Side-chain changes in a nanobody against peptidoglycan-associated lipoprotein

An arginine on a helix of the target offers a binder both a positive charge to pair with and a long stem to pack against. The target is peptidoglycan-associated lipoprotein from an Acidobacteriota bacterium, possibly a single domain of it, and the binder is a 121-residue nanobody. All structures and effects described here are computed predictions, with no experiment behind them.

Target sequence: MSLSELNAQAPLSNVFFDYDQAELLGPARATLQQNAEWLQRWSSTRIIVEGHCDERGTNEYNLGLGERRAQAVREYLTSLGIAAGRVTMVSKGEEEPVCTDETESCWTRNRRGNFIITAK

Starting nanobody: QVQLQESGGGVVGPGGSLRLACAFSGRDVIIDNVAWFRQTPGEERDFVAAINYSGTRISYGDFVEGRFTITRDNAKNTVNLQMNFLKPEDTADYYCAARELRRDGPSKTYWGQGTQVTVSS

Computed backbone of the complex, before any changes:
């Protein structure tokens, strides 16, 4: 299975954040436990964690918020036993949305941590 | 629930072209990644192409060799696969798969019913 095929199947689920926060709440922590189990099973894999924001706020502010979100995800994965060297962090700020409506339904989906597998 | 419908399959001669479409719909549904796979009877499914929401991440299976182009129209909730220079070995059922981003649980992948592509002389 190629790296492109693995990422197309997307075995690692996104986690979501409340407005203007980088705190991992119960649902996000549960998702990260499942993601960590996958990473432990496929222990040679490496990933990027992307921090994303909804559009509200400046680009600069949201780059910082995305960075804090990615950091929170990496720290939690490390606490679950995933080696820190397997996880690279990046912030996308508000610049890679998954929807563009100005609604809470869309904003809540854009406030997320996303996962890219970079090595297998 | 996400509903997926593939279309555009058919019969063409070698060197011909086809354009497949994957239309997806559902109430309050956000689709991040869409991919095309193909399968011939008795074989494992082959990865063809994938595209993310913004079109900034696109990938192709090695056998594509520059012949196919995946595009996405978010206003119409469709993903298209333009297939050029078709070869007999491209004959297969082509399936669309879409990943729904869910706030209340892990992401879920939905599959269409498939559309047949037949390349014969």
């Amino acid at each position: 299975m190629s790296l492109s095929e693995l990422n197309a199947q997307a075995p690692l689920s996104n986690v979501f954040f409340d407005y203007d926060q980088a705190e991992l709440l119960g649902p996000a922590r549960a998702t990260l436990q499942q993601n960590a189990e996958w990473l432990q099973r496929w222990s040679s894999t490496r990933i990027i964690v992307e921090g994303h924001c909804d559009e509200r706020g400046t680009n600069e502010y949201n780059l910082g918020l995305g960075e804090r979100r990615a950091q929170a995800v990496r720290e939690y994965l490390t606490s679950l036993g995933i080696a820190a060297g397997r996880v690279t962090m990046v912030s996308k700020g508000e610049e890679e949305p998954v929807c563009t409506d100005e609604t809470e339904s869309c904003w809540t989906r854009n406030r997320r941590g996303n996962f890219i597998i970079t090595a297998k | 629930q996400v509903q997926l419908q593939e279309s555009g399959g058919g019969v063409v001669g070698p060197g011909g072209s086809l354009r497949l479409a994957c239309a997806f719909s559902g109430r309050d549904v956000i689709i991040d990644n869409v991919a095309w796979f193909r399968q011939t009877p008795g074989e494992e499914r082959d990865f063809v192409a994938a595209i993310n929401y913004s079109g900034t991440r696109i990938s192709y299976g090695d056998f594509v060799e520059g012949r196919f182009t995946i595009t996405r129209d978010n206003a119409k909730n469709t993903v298209n696969l333009q297939m050029n220079f078709l070869k007999p070995e491209d004959t297969a059922d082509y399936y669309c798969a879409a990943r729904e981003l869910r706030r209340d649980g892990p992401s879920k992948t939905y599959w269409g019913q498939g559309t047949q592509v037949t390349v014969s002389s």

Numbering runs sequentially along each chain, without an antibody scheme. That arginine, target Arg109, meets the binder's Asp28 and Ile30 in the CDR1 loop and Arg103 in CDR3. Each variant is compared with the parent sequence, the best design so far, and its changes carry forward only if it improves on that parent.

Lysine in place of Asn33, in CDR1, is predicted to destabilize the complex greatly. The asparagine only grazes target Asn7, yet with lysine no reliable binding arrangement emerges. A long, charged side chain may fit poorly beside the target's nearby alanines.

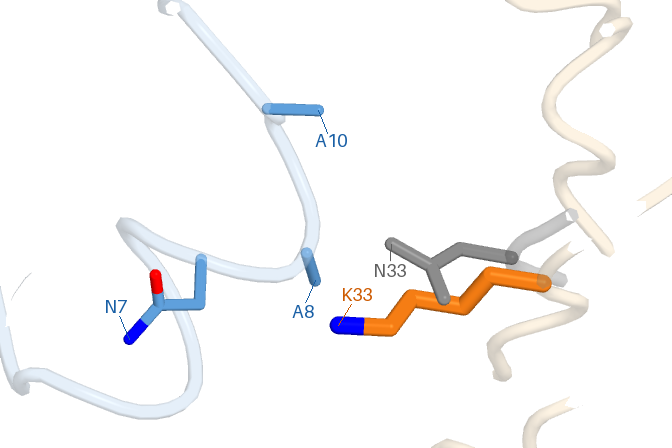
Lysine (orange) in place of Asn33 (gray), with target Asn7, Ala8 and Ala10 in blue. Only one of the repeated predictions is pictured each time, with dashes for its possible hydrogen bonds; a bond that most other predictions lack is treated as absent in the text.

Proline in place of Ser107, in CDR3, is predicted to destabilize the complex. The serine's backbone hydrogen bond to target Ser13 disappears, as does the bond from binder Arg99 to the backbone of target Leu12. Proline restricts the backbone and lacks an amide hydrogen, either of which could be responsible.

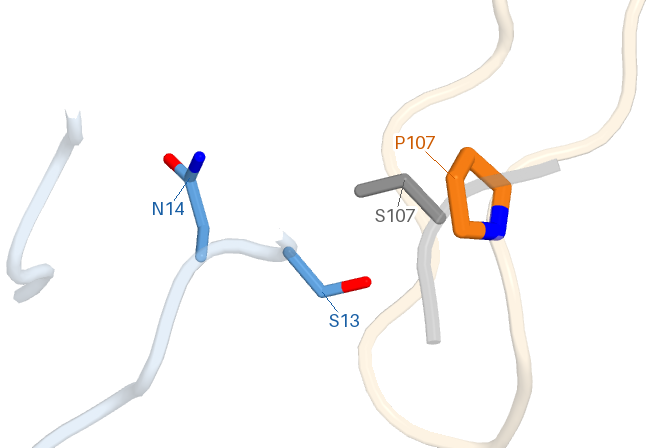
Proline in place of Ser107, with target Ser13 and Asn14.

With phenylalanine in place of Leu101, in CDR3, the prediction is a large destabilization. Leucine nestles among target Asn14, Val98 and Arg112, whereas the variant cannot be placed with confidence. The rigid ring is probably too bulky for that space.

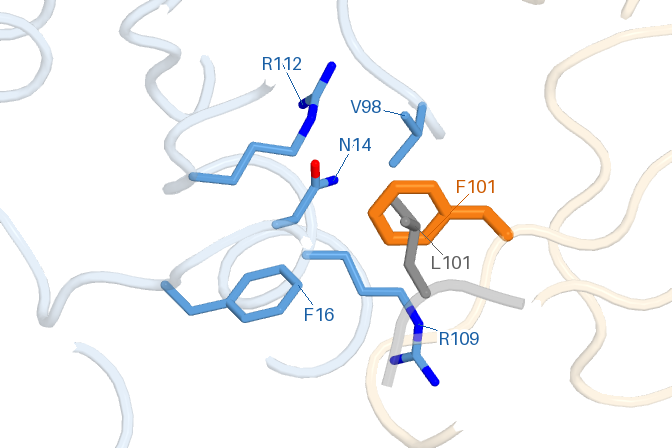
Phenylalanine in place of Leu101, among target Asn14, Phe16, Val98, Arg109 and Arg112.

Glycine in place of the neighboring Arg102 is expected to destabilize the complex. Both residues hardly reach target Phe16, but binder Asp28 loses its salt bridge to target Arg109, and binder Leu101 leaves target Arg112. Glycine may loosen the loop.

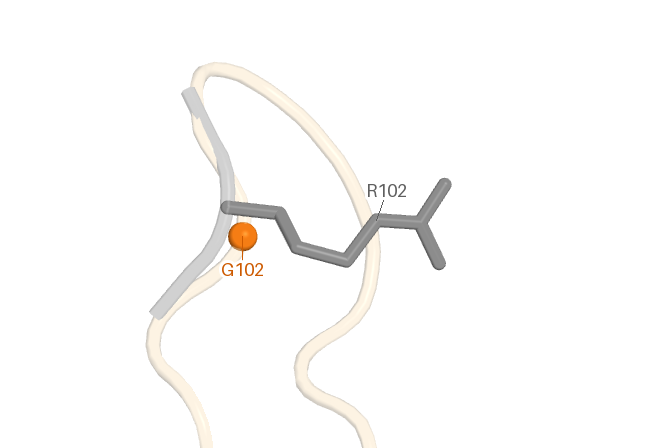
Glycine in place of Arg102, with no target residue near enough to draw.

Phenylalanine in place of Asp32, in CDR1, is predicted to destabilize the complex severely. Aspartate forms a salt bridge with target Arg112, which a neutral ring cannot do. Losing that charge pair may be why the variant has no dependable bound structure.

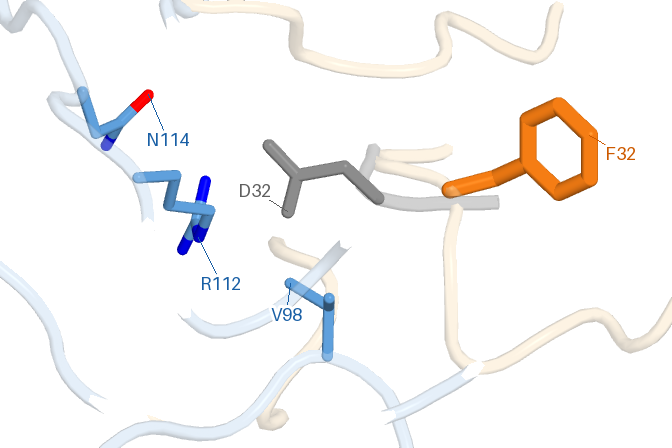
Phenylalanine in place of Asp32, overlaid on the parent's pose with target Val98, Arg112 and Asn114.

Leucine in place of Ile30, combined with arginine in place of Tyr53 in CDR2, gives a far less stable predicted complex. In the parent, both positions cover target Val98 and Cys99, with the tyrosine also lying against target Pro97. The variant's placement is uncertain. A charge may suit this nonpolar patch poorly, though neither change is tested alone.

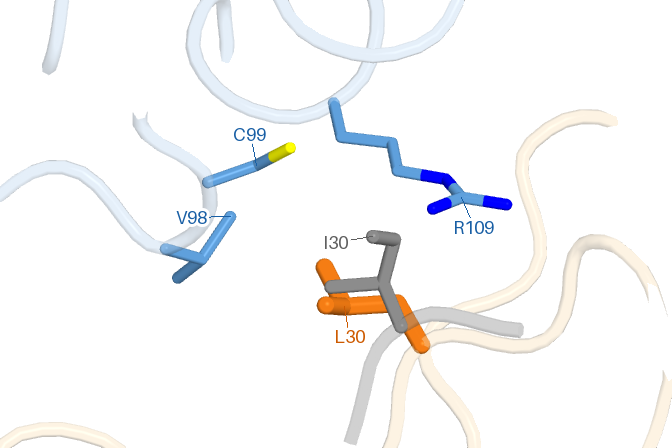
Leucine in place of Ile30, with target Val98, Cys99 and Arg109.

Arginine in place of Ile30 with histidine in place of Tyr53 is predicted to destabilize the complex greatly. No convincing arrangement is found. The arginine could repel target Arg109, and histidine offers the nonpolar patch a smaller, more polar ring, so either might contribute.

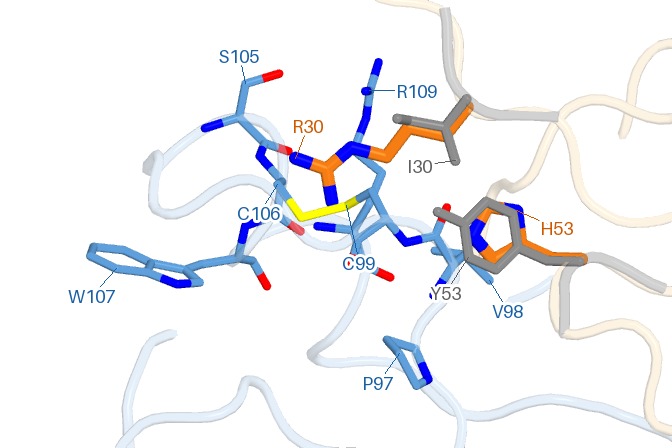
Arginine in place of Ile30 and histidine in place of Tyr53, overlaid on the parent's pose near target Pro97, Val98, Cys99 and Arg109.

Glutamate in place of Tyr53, together with threonine in place of Arg99 in CDR3, strongly destabilizes the modelled complex. The parent's arginine rests on target Ala10 and hydrogen bonds to the backbone of target Leu12. The variant yields no trustworthy structure, perhaps because threonine is too short or because glutamate puts a charge on the nonpolar patch.

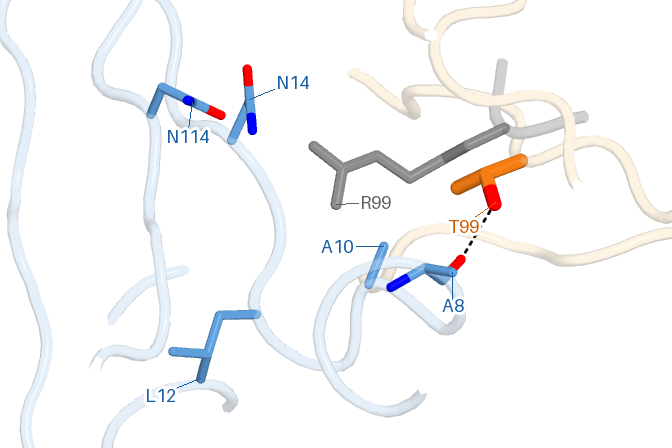
Threonine in place of Arg99, with target Ala8, Ala10, Leu12, Asn14 and Asn114.

Valine in place of Ile30 with proline in place of Arg103 is predicted to stabilize the complex. Valine keeps the packing against target Val98, Cys99 and Arg109, and proline keeps that against target Phe16, Thr108 and Arg109. Removing a positive charge beside target Arg109 plausibly helps, although the effects cannot be separated. Both changes enter the parent sequence.

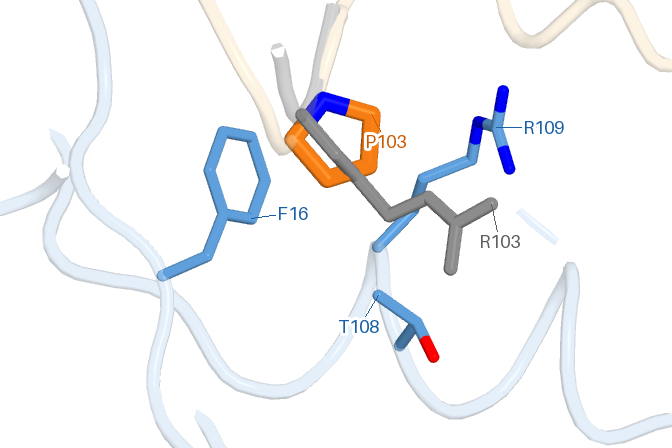
Proline in place of Arg103, with target Phe16, Thr108 and Arg109.

Asparagine in place of Ser59, in CDR2, plus proline in place of Arg102 is predicted to destabilize the complex. Both positions remain at the fringe of the interface. Some contacts appear elsewhere, but binder Pro103 leaves target Phe16 and Thr108, and binder Ser107 loses its bond to target Ser13. Consecutive prolines may distort CDR3.

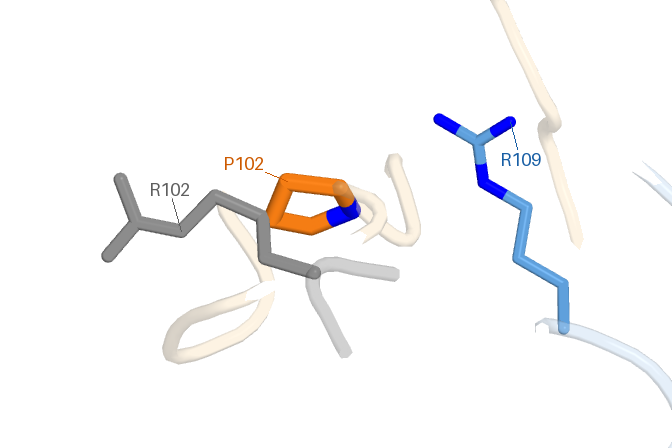
Proline in place of Arg102, with target Arg109.

Arginine in place of Thr56, in CDR2, leaves predicted stability about the same. Threonine touches and hydrogen bonds to target Glu96, while arginine forms a salt bridge with it. The exchange appears even, and the parent keeps threonine.

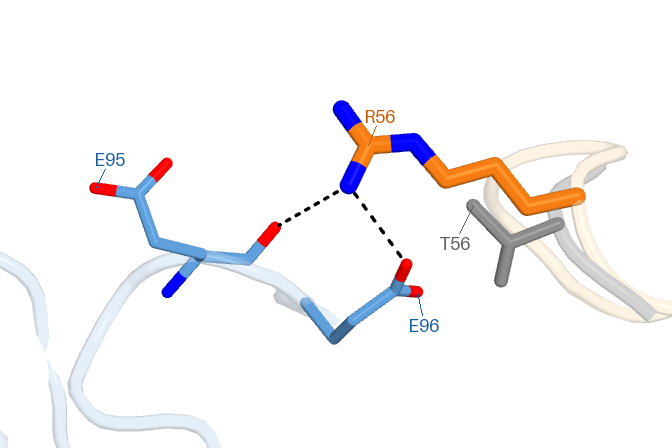
Arginine in place of Thr56, with target Glu95 and Glu96.

Tyrosine in place of Thr56 is expected to destabilize the complex. The ring makes no lasting target contact. Binder Arg57 pairs with target Glu96 instead, but also comes near the like charge of target Lys92. Position 56 seems to benefit from engaging the glutamate directly.

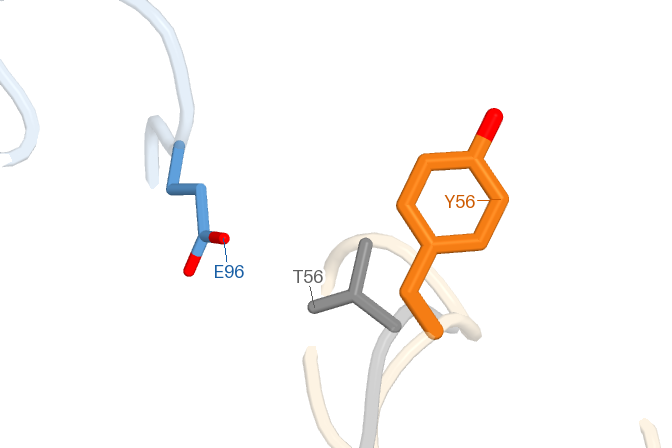
Tyrosine in place of Thr56, with target Glu96.

Leucine in place of Ala35, in CDR1, with valine in place of Arg102 destabilizes the modelled complex. Leucine gains packing against target Ala8, and valine, like arginine, merely brushes target Phe16. However, binder Thr56 and Arg99 lose their hydrogen bonds to target Glu96 and Leu12 respectively, which may outweigh the local gain.

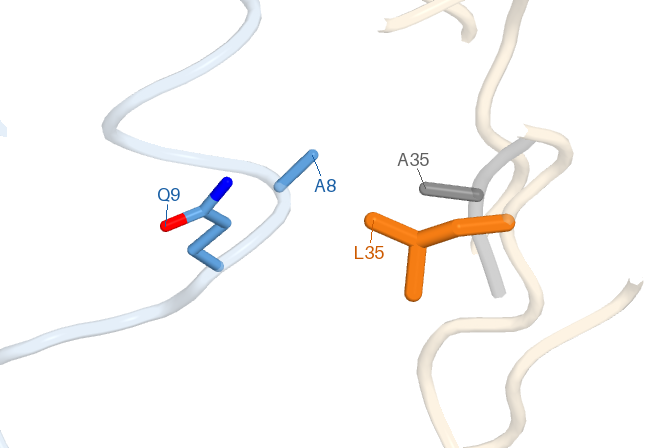
Leucine in place of Ala35, with target Ala8 and Gln9.

Phenylalanine in place of Leu101, now in the parent carrying Val30 and Pro103, is predicted to destabilize the complex greatly. Leucine's packing against target Asn14, Val98 and Arg112 again gives way to an uncertain placement, supporting the idea that room here is limited.

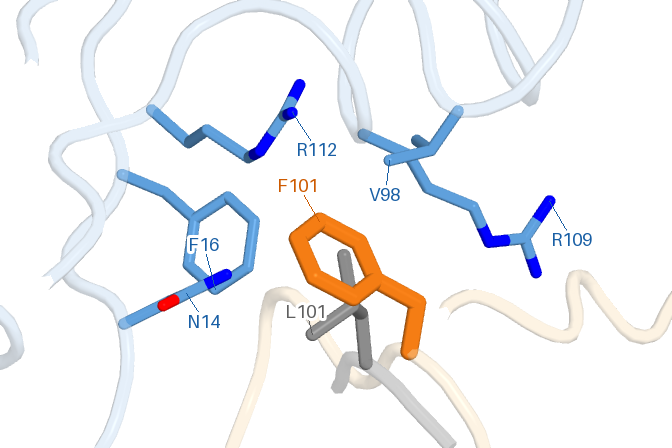
Phenylalanine in place of Leu101, with target Asn14, Phe16, Val98, Arg109 and Arg112.

For aspartate in place of Pro103, the prediction is a less stable complex. Packing against target Thr108 survives, but that against target Phe16 and Arg109 is lost, and no salt bridge forms. Nonpolar contact apparently matters more here than an opposite charge.

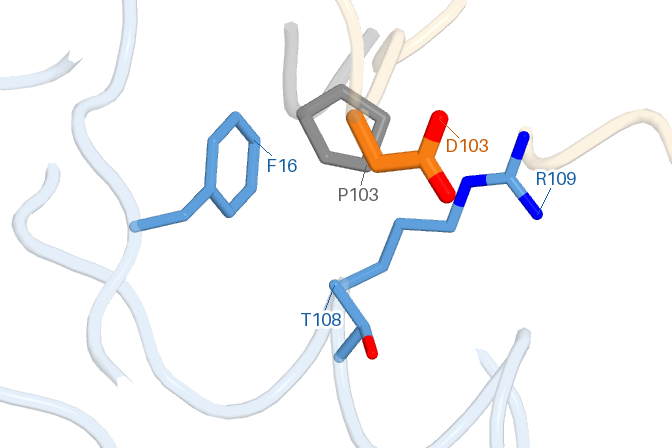
Aspartate in place of Pro103, with target Phe16, Thr108 and Arg109.

Isoleucine in place of Arg57, in CDR2, is predicted to destabilize the complex. Arginine forms a salt bridge with target Glu50 and leans on target Ile116. Isoleucine keeps neither contact, presumably lacking both the charge and the reach.

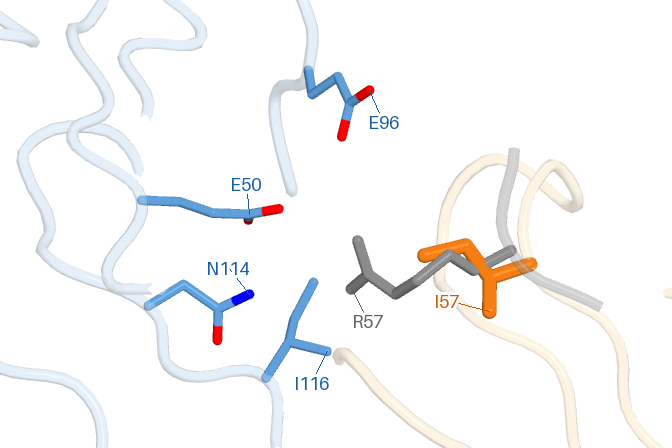
Isoleucine in place of Arg57, with target Glu50, Glu96, Asn114 and Ile116.

Leucine in place of Asn33 is predicted to stabilize the complex. Where asparagine only skims target Asn7 and Ala10, leucine settles against target Ala8, and binder Leu101 gains contact with target Phe16. Together with the lysine result, this suggests a spot that prefers a nonpolar side chain. Leu33 joins the parent sequence.

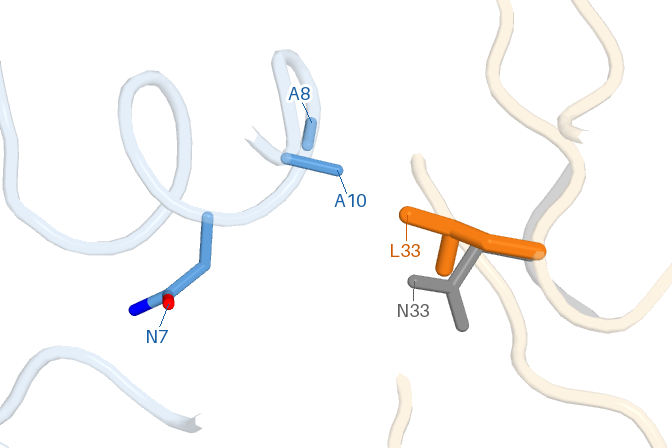
Leucine in place of Asn33, with target Asn7, Ala8 and Ala10.

Aspartate in place of Ser107 is expected to stabilize the complex. It preserves the backbone bond to target Ser13, packs against target Ser13 and Asn14, and hydrogen bonds to that asparagine's backbone and side chain. Binder Arg99 also gains a bond to target Asn114. The carboxylate, a good acceptor, seems well matched to the donors here, and the change is kept.

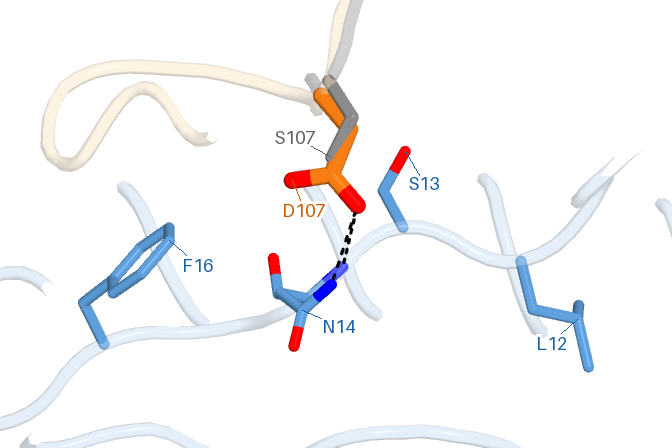
Aspartate in place of Ser107, with target Leu12, Ser13, Asn14 and Phe16.

The best design overall carries Val30, Leu33, Pro103 and Asp107. Its interface is modelled with confidence, and its complex is predicted to be far more stable than the starting one.

Final nanobody: QVQLQESGGGVVGPGGSLRLACAFSGRDVVIDLVAWFRQTPGEERDFVAAINYSGTRISYGDFVEGRFTITRDNAKNTVNLQMNFLKPEDTADYYCAARELRPDGPDKTYWGQGTQVTVSS

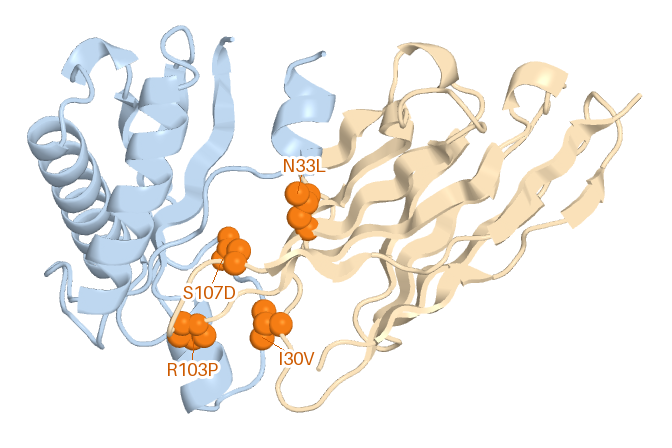
The final complex, with the target pale blue, the binder pale orange and the changed side chains as orange spheres.

Against this target, the predictions favor nonpolar side chains of fitting size. Binder Val30 and Tyr53 cover the patch around target Val98, binder Leu33 meets target Ala8, and binder Leu101 and Pro103 lie against target Phe16. The framework's Phe37 and Phe47 add packing around target Ala8, though neither is varied.

They also favor well-placed polar partners: aspartate at binder position 32 for target Arg112, arginine at 57 for target Glu50, threonine or arginine at 56 for target Glu96, and aspartate at 107 for target Asn14. Binder Asp28 pairs with target Arg109 and binder Arg99 bonds to the target's backbone, but no variant isolates their worth.

In the binder, the predictions argue against lysine at 33, phenylalanine at 32 or 101, tyrosine at 56, isoleucine at 57, glycine at 102, aspartate at 103 and proline at 107. Replacing Tyr53 with a charged or more polar residue also looks unfavorable, although that evidence comes only from paired changes.